Editing a minibinder against acyl carrier protein

The target was an acyl carrier protein, and the binder was a helical miniprotein of 91 residues.

Target sequence: MNMADDVRELLKKHFWEMADDSSLSTGKQSTLPEDACEFFEEYAEKFHVDMASFNFRRYFPNEGIRFLPNAILPKYLQTDHHEPEPLTVNMLIESAKAGRWLYG

Starting binder: SMIEKFMKLFELIMEVYEENSDEIEEMGIDFRDFVERALDQGRERFESDLDKRLRKYRSRLSEDELERLRREFMDELDDEIDRLREEYLGN

Here is the predicted structure of the unmutated complex.
Amino acid sequence: MNMADDVRELLKKHFWEMADDSSLSTGKQSTLPEDACEFFEEYAEKFHVDMASFNFRRYFPNEGIRFLPNAILPKYLQTDHHEPEPLTVNMLIESAKAGRWLYG
Amino acid sequence: SMIEKFMKLFELIMEVYEENSDEIEEMGIDFRDFVERALDQGRERFESDLDKRLRKYRSRLSEDELERLRREFMDELDDEIDRLREEYLGN
Repeated sequence: MNMADDVRELLKKHFWEMADDSSLSTGKQSTLPEDACEFFEEYAEKFHVDMASFNFRRYFPNEGIRFLPNAILPKYLQTDHHEPEPLTVNMLIESAKAGRWLYG
Repeated sequence: SMIEKFMKLFELIMEVYEENSDEIEEMGIDFRDFVERALDQGRERFESDLDKRLRKYRSRLSEDELERLRREFMDELDDEIDRLREEYLGN
């Protein structure tokens, strides 16, 4: 069994079977942010992936509190205005092979 | 649990009110209006999250079973919302 298959197996454990071009953050196969966090913790440990460069909110932007301005919200509740970037199965496979997150 | 996540979000929103009530009321949002908006946003987010969580069960459950489960979760949430509305806004 190769590393790509091991990554796919871990994804199936946490979620469902996902195609290599499916995204955890966008589209029909998008996941809950907190479930994704649980996956990333096990993924980093199992495949020894350095996640220091990983920017979570790039892929899972905060929805914020829609009736309140960011000015009165603490940072962790503030609305991110950018569109989510795709976080694909291929990106997970390539980062596992590299031993570090490659995509920011 | 999903209810715990809803409650945590509601409590965080109410904490923002406690810390910023003067500014929020100057915006034209009184306490009753604030509570209703917080409950509405929590409900909307819970409903969206529920759809994502139910995706895991599609291979194991029929569509009828999934709809019944969805209704059970939404009914439980609406009961909690009713309790919160009474607690914060009264009868």

The site consisted mostly of target loops. One side held Trp16 and Gly27 to Leu32, beside the helical Glu34 and Asp35. The other ran from Glu63 to Pro69 and on to Ile72, Leu73, Tyr76 and Leu77. Every structure and outcome here was computed, with no assay behind it. Each mutant was made from the best binder so far, called the template, and compared with it.

Ile13→Leu with Glu44→Arg was predicted to be about equivalent to the template, which was still the starting design. In helix 1, leucine leaned on target Ile65 just as isoleucine had. In helix 2, Arg44 turned a salt bridge with target Arg66 into a meeting of positive charges, suggesting that the bridge contributed little.

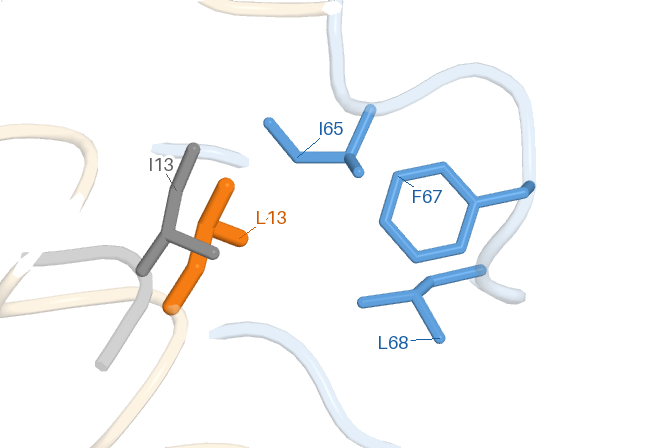
Ile13→Leu near target Ile65, Phe67 and Leu68, with the old side chain gray, the new one orange and target residues blue. Throughout, dashed lines are the polar contacts of just the one model drawn; the text follows the consensus of the predictions, so the two can differ.

For Arg45→Tyr with Arg55→Phe, both in helix 2, predicted affinity hardly departed from the template's. Tyr45 gave up a salt bridge to target Glu63 but hydrogen-bonded to the backbone there and at Gly64. Phe55, with no side-chain donor, lost arginine's bonds to the backbone of target Lys28 and Ser30, along with its Trp16 contact.

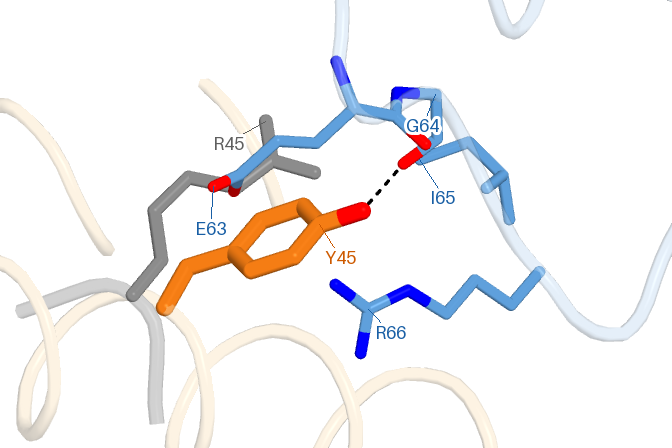
Arg45→Tyr with target Glu63, Gly64, Ile65 and Arg66.

The Lys5→Val, Arg53→Lys mutant was modelled as about as good a binder as the template. Val5, in helix 1, touched target Glu34 without the former salt bridge. Lys53, in helix 2, preserved both the positive charge facing target Asp35 and the contact with Leu32.

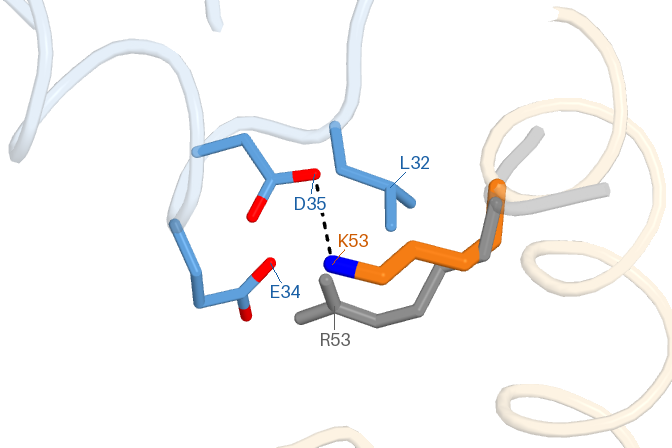
Arg53→Lys with target Leu32, Glu34 and Asp35.

With Glu23→Pro and Asp40→Gly, computed affinity came out about even. Glu23 had only grazed target Ile72, and Asp40 and both replacements had no consistent partner. Proline and glycine tend to destabilize helices, but no cost showed at these peripheral positions.

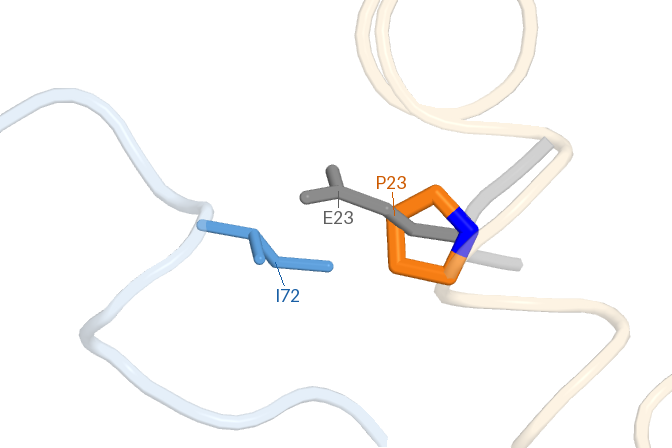
Glu23→Pro beside target Ile72.

Asp49→Glu with Arg53→Val was expected to leave binding much as it was. The longer acid at 49 still lay against target Leu32, close to the negative Glu34. Val53 lost the salt bridge to target Asp35 and scarcely reached Leu32, so those contacts looked dispensable.

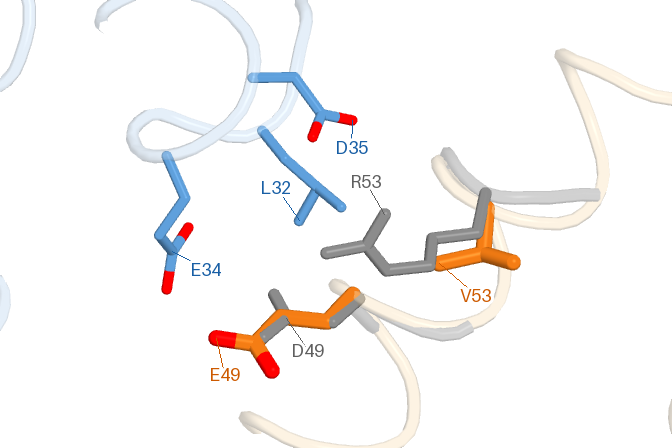
Asp49→Glu and Arg53→Val with target Leu32, Glu34 and Asp35.

Against the template, Gln41→Arg with Lys52→Pro was roughly equivalent in the prediction. Gln41 had touched target Ile65 and bonded to the backbone of Gly64 and Arg66. Arginine kept the Gly64 bond and paired with Glu63, while binder Arg45 let go of Gly64. Pro52 maintained lysine's contact with target Leu32.

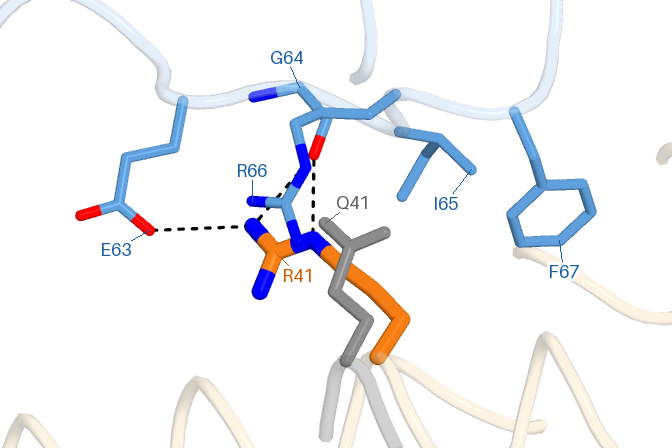
Gln41→Arg beside the target loop from Glu63 to Phe67.

Asp40→Glu with Asp49→Lys brought no real change in predicted affinity. Position 40 stayed clear of the target. Lys49 replaced an unfavorable charge pairing with a salt bridge to target Glu34, but binder Lys5 lost its own bridge to that residue, so one may simply have substituted for the other.

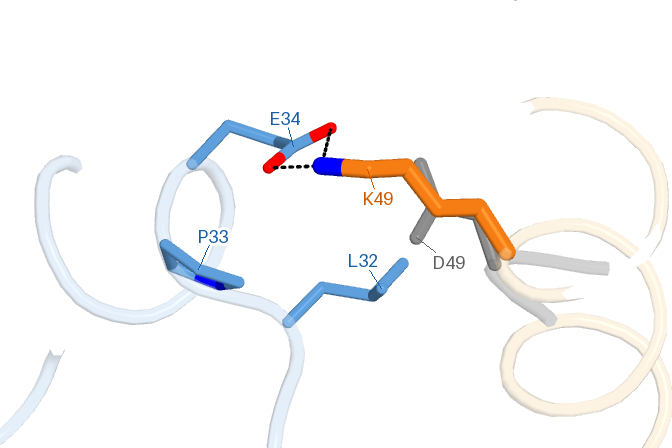
Asp49→Lys with target Leu32, Pro33 and Glu34.

The mutant carrying Lys5→Tyr and Lys52→His was predicted to bind about as well as the template. Tyr5 rested against target Glu34 in place of the salt bridge. His52 kept target Leu32 and added a bond to the Ser30 backbone, while binder Arg55 slipped off target Trp16.

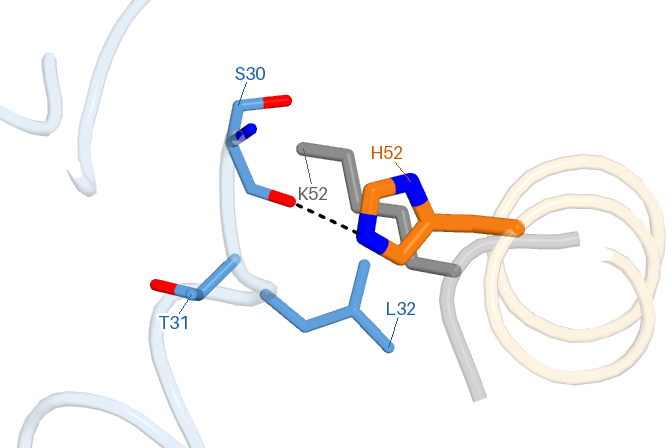
Lys52→His with target Ser30, Thr31 and Leu32.

For Arg37→Leu with Arg55→Gln, modelled affinity finished level with the template's. Leu37, in helix 2, met target Phe67 as arginine had, so that contact apparently needed no charge. The shorter Gln55 still bonded to the backbone of target Lys28 but lost Ser30 and Trp16.

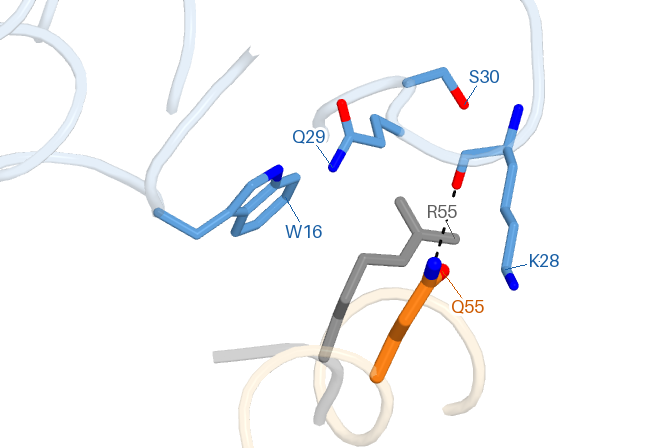
Arg55→Gln with target Trp16, Lys28, Gln29 and Ser30.

Lys52→Met with Arg55→Val was expected to make little difference to binding. Methionine offered target Leu32 a flexible nonpolar chain much like lysine's stem. Val55 lost all of arginine's contacts, again suggesting that the starting design depended little on them.

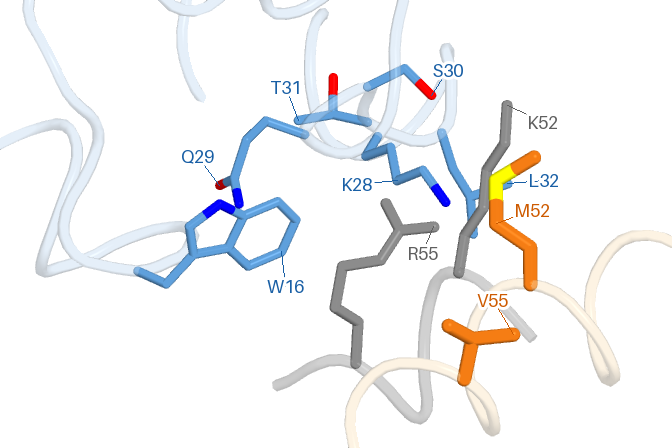
Lys52→Met and Arg55→Val with target Trp16 and Lys28 to Leu32.

Leu12→Phe with Ile24→Val, both in helix 1, was computed to be on a par with the template. The larger Phe12 turned a glancing contact with target Leu77 into a closer one, while the smaller Val24 drew back from target Leu68 and Ile72. Gain and loss may have cancelled.

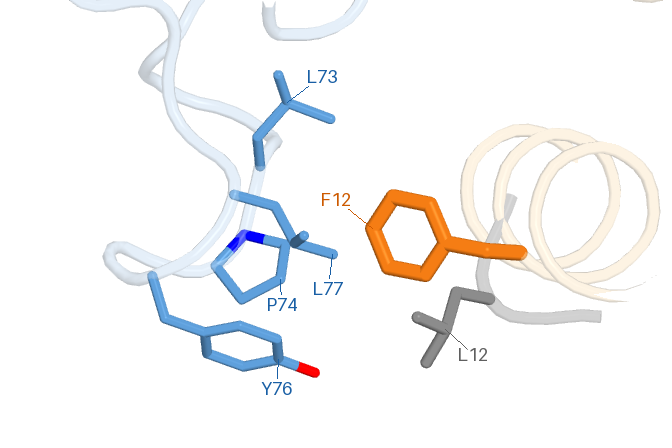
Leu12→Phe with target Leu73, Pro74, Tyr76 and Leu77.

With Phe34→His and Arg45→Ala, predicted affinity stayed near the template's. His34, in helix 2, held target Phe67 but lost Leu68. Ala45 could form neither the salt bridge to target Glu63 nor the bond to Gly64. New contacts from binder Ile13 to target Phe67 and binder Val16 to target Ile65 may have compensated.

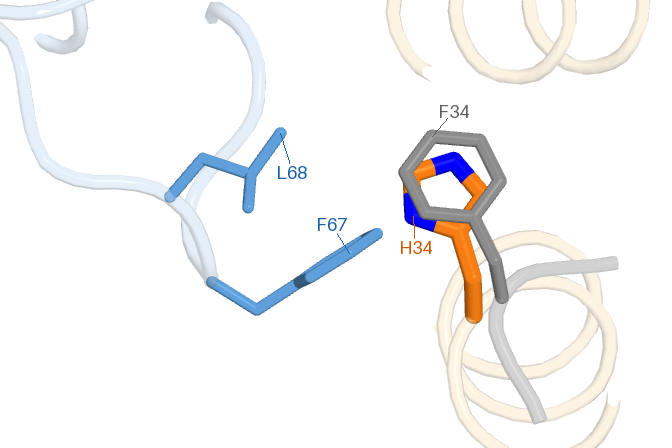
Phe34→His with target Phe67 and Leu68.

The Glu44→Ala, Arg53→Glu mutant was predicted to be a better binder and became the template. The local contacts did not explain this: Ala44 lost the salt bridge to target Arg66, and Glu53 traded a Leu32 contact and a bridge to target Asp35 for a negative charge beside that acid. Nearby, however, binder Arg55 gained a hydrogen bond to target Ser30, and binder Arg58 one to target Gln29. The end of helix 2 may have settled better against this loop, though neither edit could be credited alone.

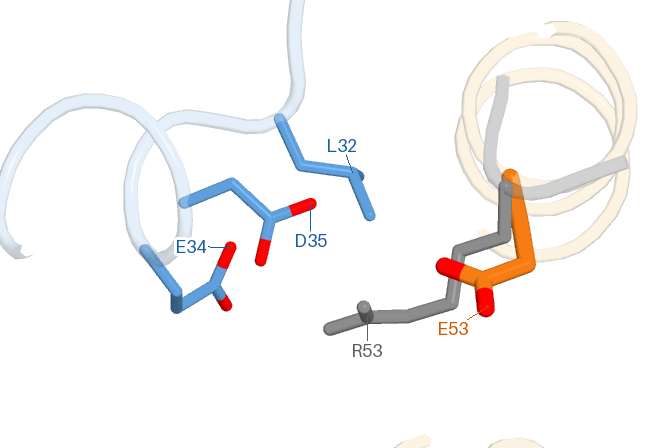
Arg53→Glu with target Leu32, Glu34 and Asp35.

With Asp49→Gln and Arg58→Val, computed affinity fell behind the new template's, and both edits were dropped. Gln49 kept target Leu32, but valine could not hydrogen-bond to target Gln29. Binder Arg55 also lost its new bond to target Ser30, and binder Lys5 its bridge to target Glu34. A looser hold on the loop was a plausible cause.

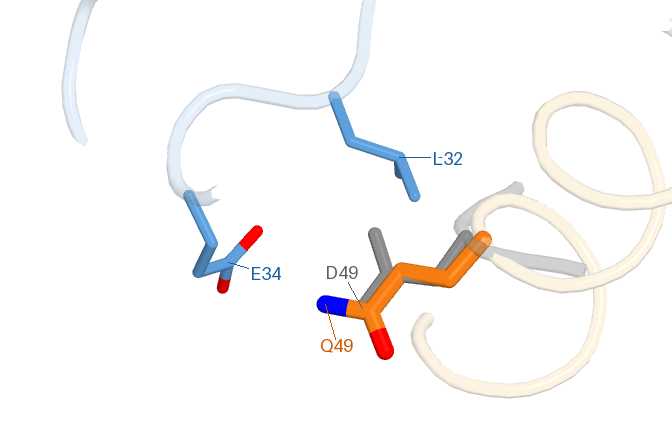
Asp49→Gln with target Leu32 and Glu34.

Asp49→Tyr with Lys52→Phe was expected to weaken binding, so the template stood. Both rings added contacts to the existing ones with target Leu32: Tyr49 bonded to Glu34, and Phe52 reached Trp16 and Thr31. Yet the same links from binder Lys5, Arg55 and Arg58 disappeared, as though the extra bulk had displaced the polar side chains.

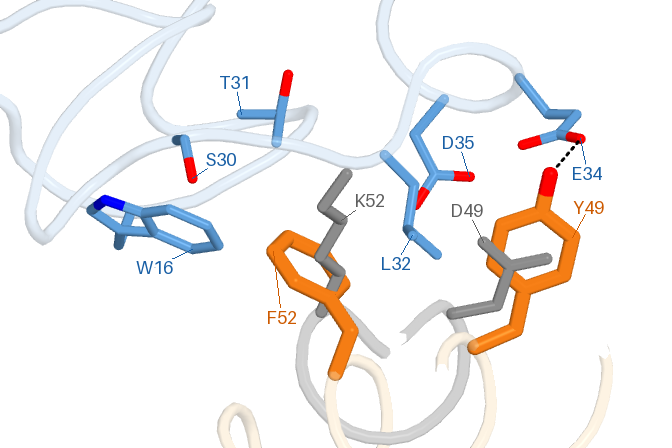
Asp49→Tyr and Lys52→Phe with target Trp16, Ser30, Thr31, Leu32, Glu34 and Asp35.

Leu9→Phe with Arg37→Met was predicted to bind more strongly than the template and replaced it. Phe9, in helix 1, just brushed target Gly64, where leucine had made no lasting contact. Met37 took over arginine's place against target Phe67. Binder Gln41 gained a bond to target Glu63, while binder Arg45 lost its bond to target Gly64. Methionine may suit the aromatic ring, but the earlier Leu37 mutant had shown no gain, so removing the charge was not a sufficient explanation, and Phe9 may have contributed.

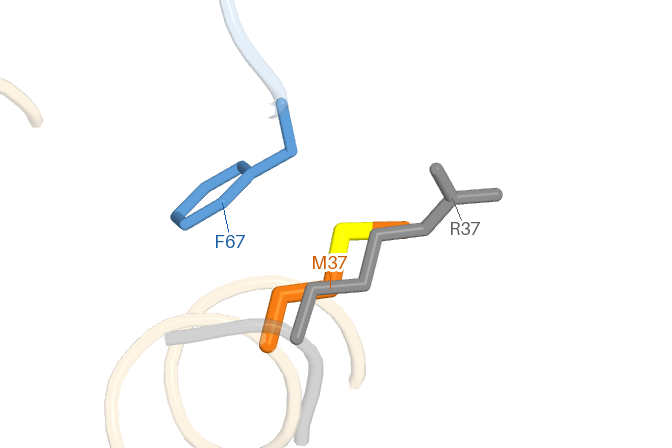
Arg37→Met against target Phe67.

Leu12→Val with Lys56→Arg left predicted affinity essentially at the template's level, and neither was kept. Val12 made closer contact with target Leu77 than leucine had. Arg56, in helix 2, preserved lysine's contact with target Trp16 and its salt bridge to Asp35, and an added bond to the His14 backbone brought no evident benefit.

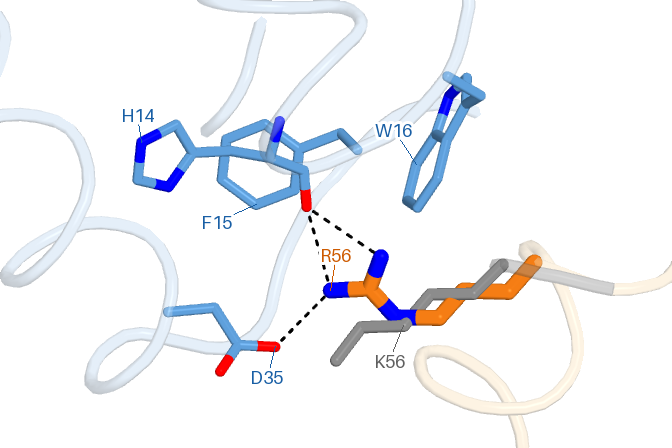
Lys56→Arg with target His14, Phe15, Trp16 and Asp35.

The Arg55→Lys, Arg58→Ile mutant was modelled as a worse binder than the template and was set aside. Lys55 retained target Trp16 and the backbone bonds to Lys28 and Ser30, but lost the packing against Lys28 and the additional Ser30 bond. Ile58 lost target Gln29. Since position 55 had been tolerant in the starting design, either Arg58 mattered more or Arg55 had grown more important in this template.

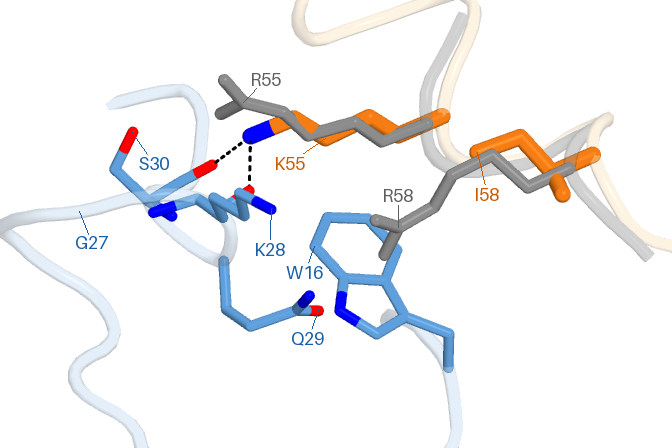
Arg55→Lys and Arg58→Ile with target Trp16 and Gly27 to Ser30.

With Lys52→Asn and Lys56→Glu, predicted affinity came out far behind, and the template was retained. In this template Lys52 lay along target Ser30, Thr31 and Leu32, whereas the shorter asparagine reached only Leu32. Glu56 lost target Trp16 and the salt bridge to Asp35, which its charge would tend to repel. Binder Arg55 also left target Trp16, and binder Arg58 left target Gln29, suggesting that this end of the helix had loosened.

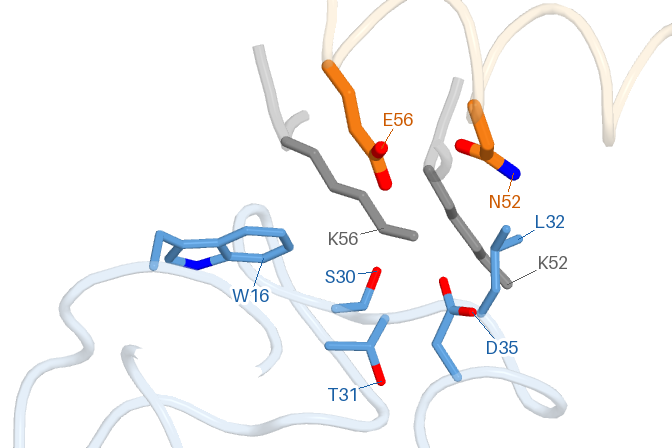
Lys52→Asn and Lys56→Glu with target Trp16, Ser30, Thr31, Leu32 and Asp35.

The best design overall carried Leu9→Phe, Arg37→Met, Glu44→Ala and Arg53→Glu. It was predicted to bind far better than the start, with a confidently modelled interface.

Final binder: SMIEKFMKFFELIMEVYEENSDEIEEMGIDFRDFVEMALDQGRARFESDLDKELRKYRSRLSEDELERLRREFMDELDDEIDRLREEYLGN

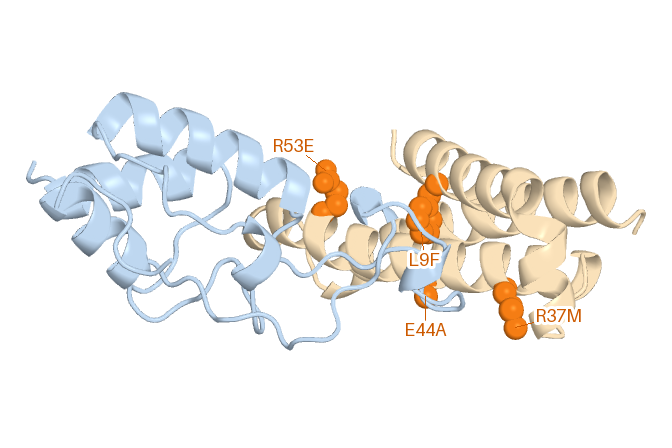
The final complex, with the target pale blue, the binder pale orange and the side chains that differ from the start as orange spheres.

On one side of this site, the predictions favored largely nonpolar cover. Binder Ile13, Val16, Ile24, Met27, Phe34 and Met37 met target Ile65, Phe67, Leu68, Pro69 and Leu73, with binder Gln41 bonding to the adjacent loop. Several of these positions accepted substitutions.

On the other side, they favored long, positively charged side chains on the binder: Lys52 along target Ser30 to Leu32, Arg55 at Trp16, Lys28 and Ser30, lysine or arginine at 56 for Trp16 and Asp35, and Arg58 at Gln29. Every mutant predicted to be weaker had lost that Gln29 bond, although paired edits left the individual contributions uncertain.

The salt bridges from binder positions 44 and 53 were not worth protecting. The changes to avoid, by these predictions, were aromatic rings at both 49 and 52, a nonpolar residue at 58, and above all a short side chain at 52 combined with an acid at 56.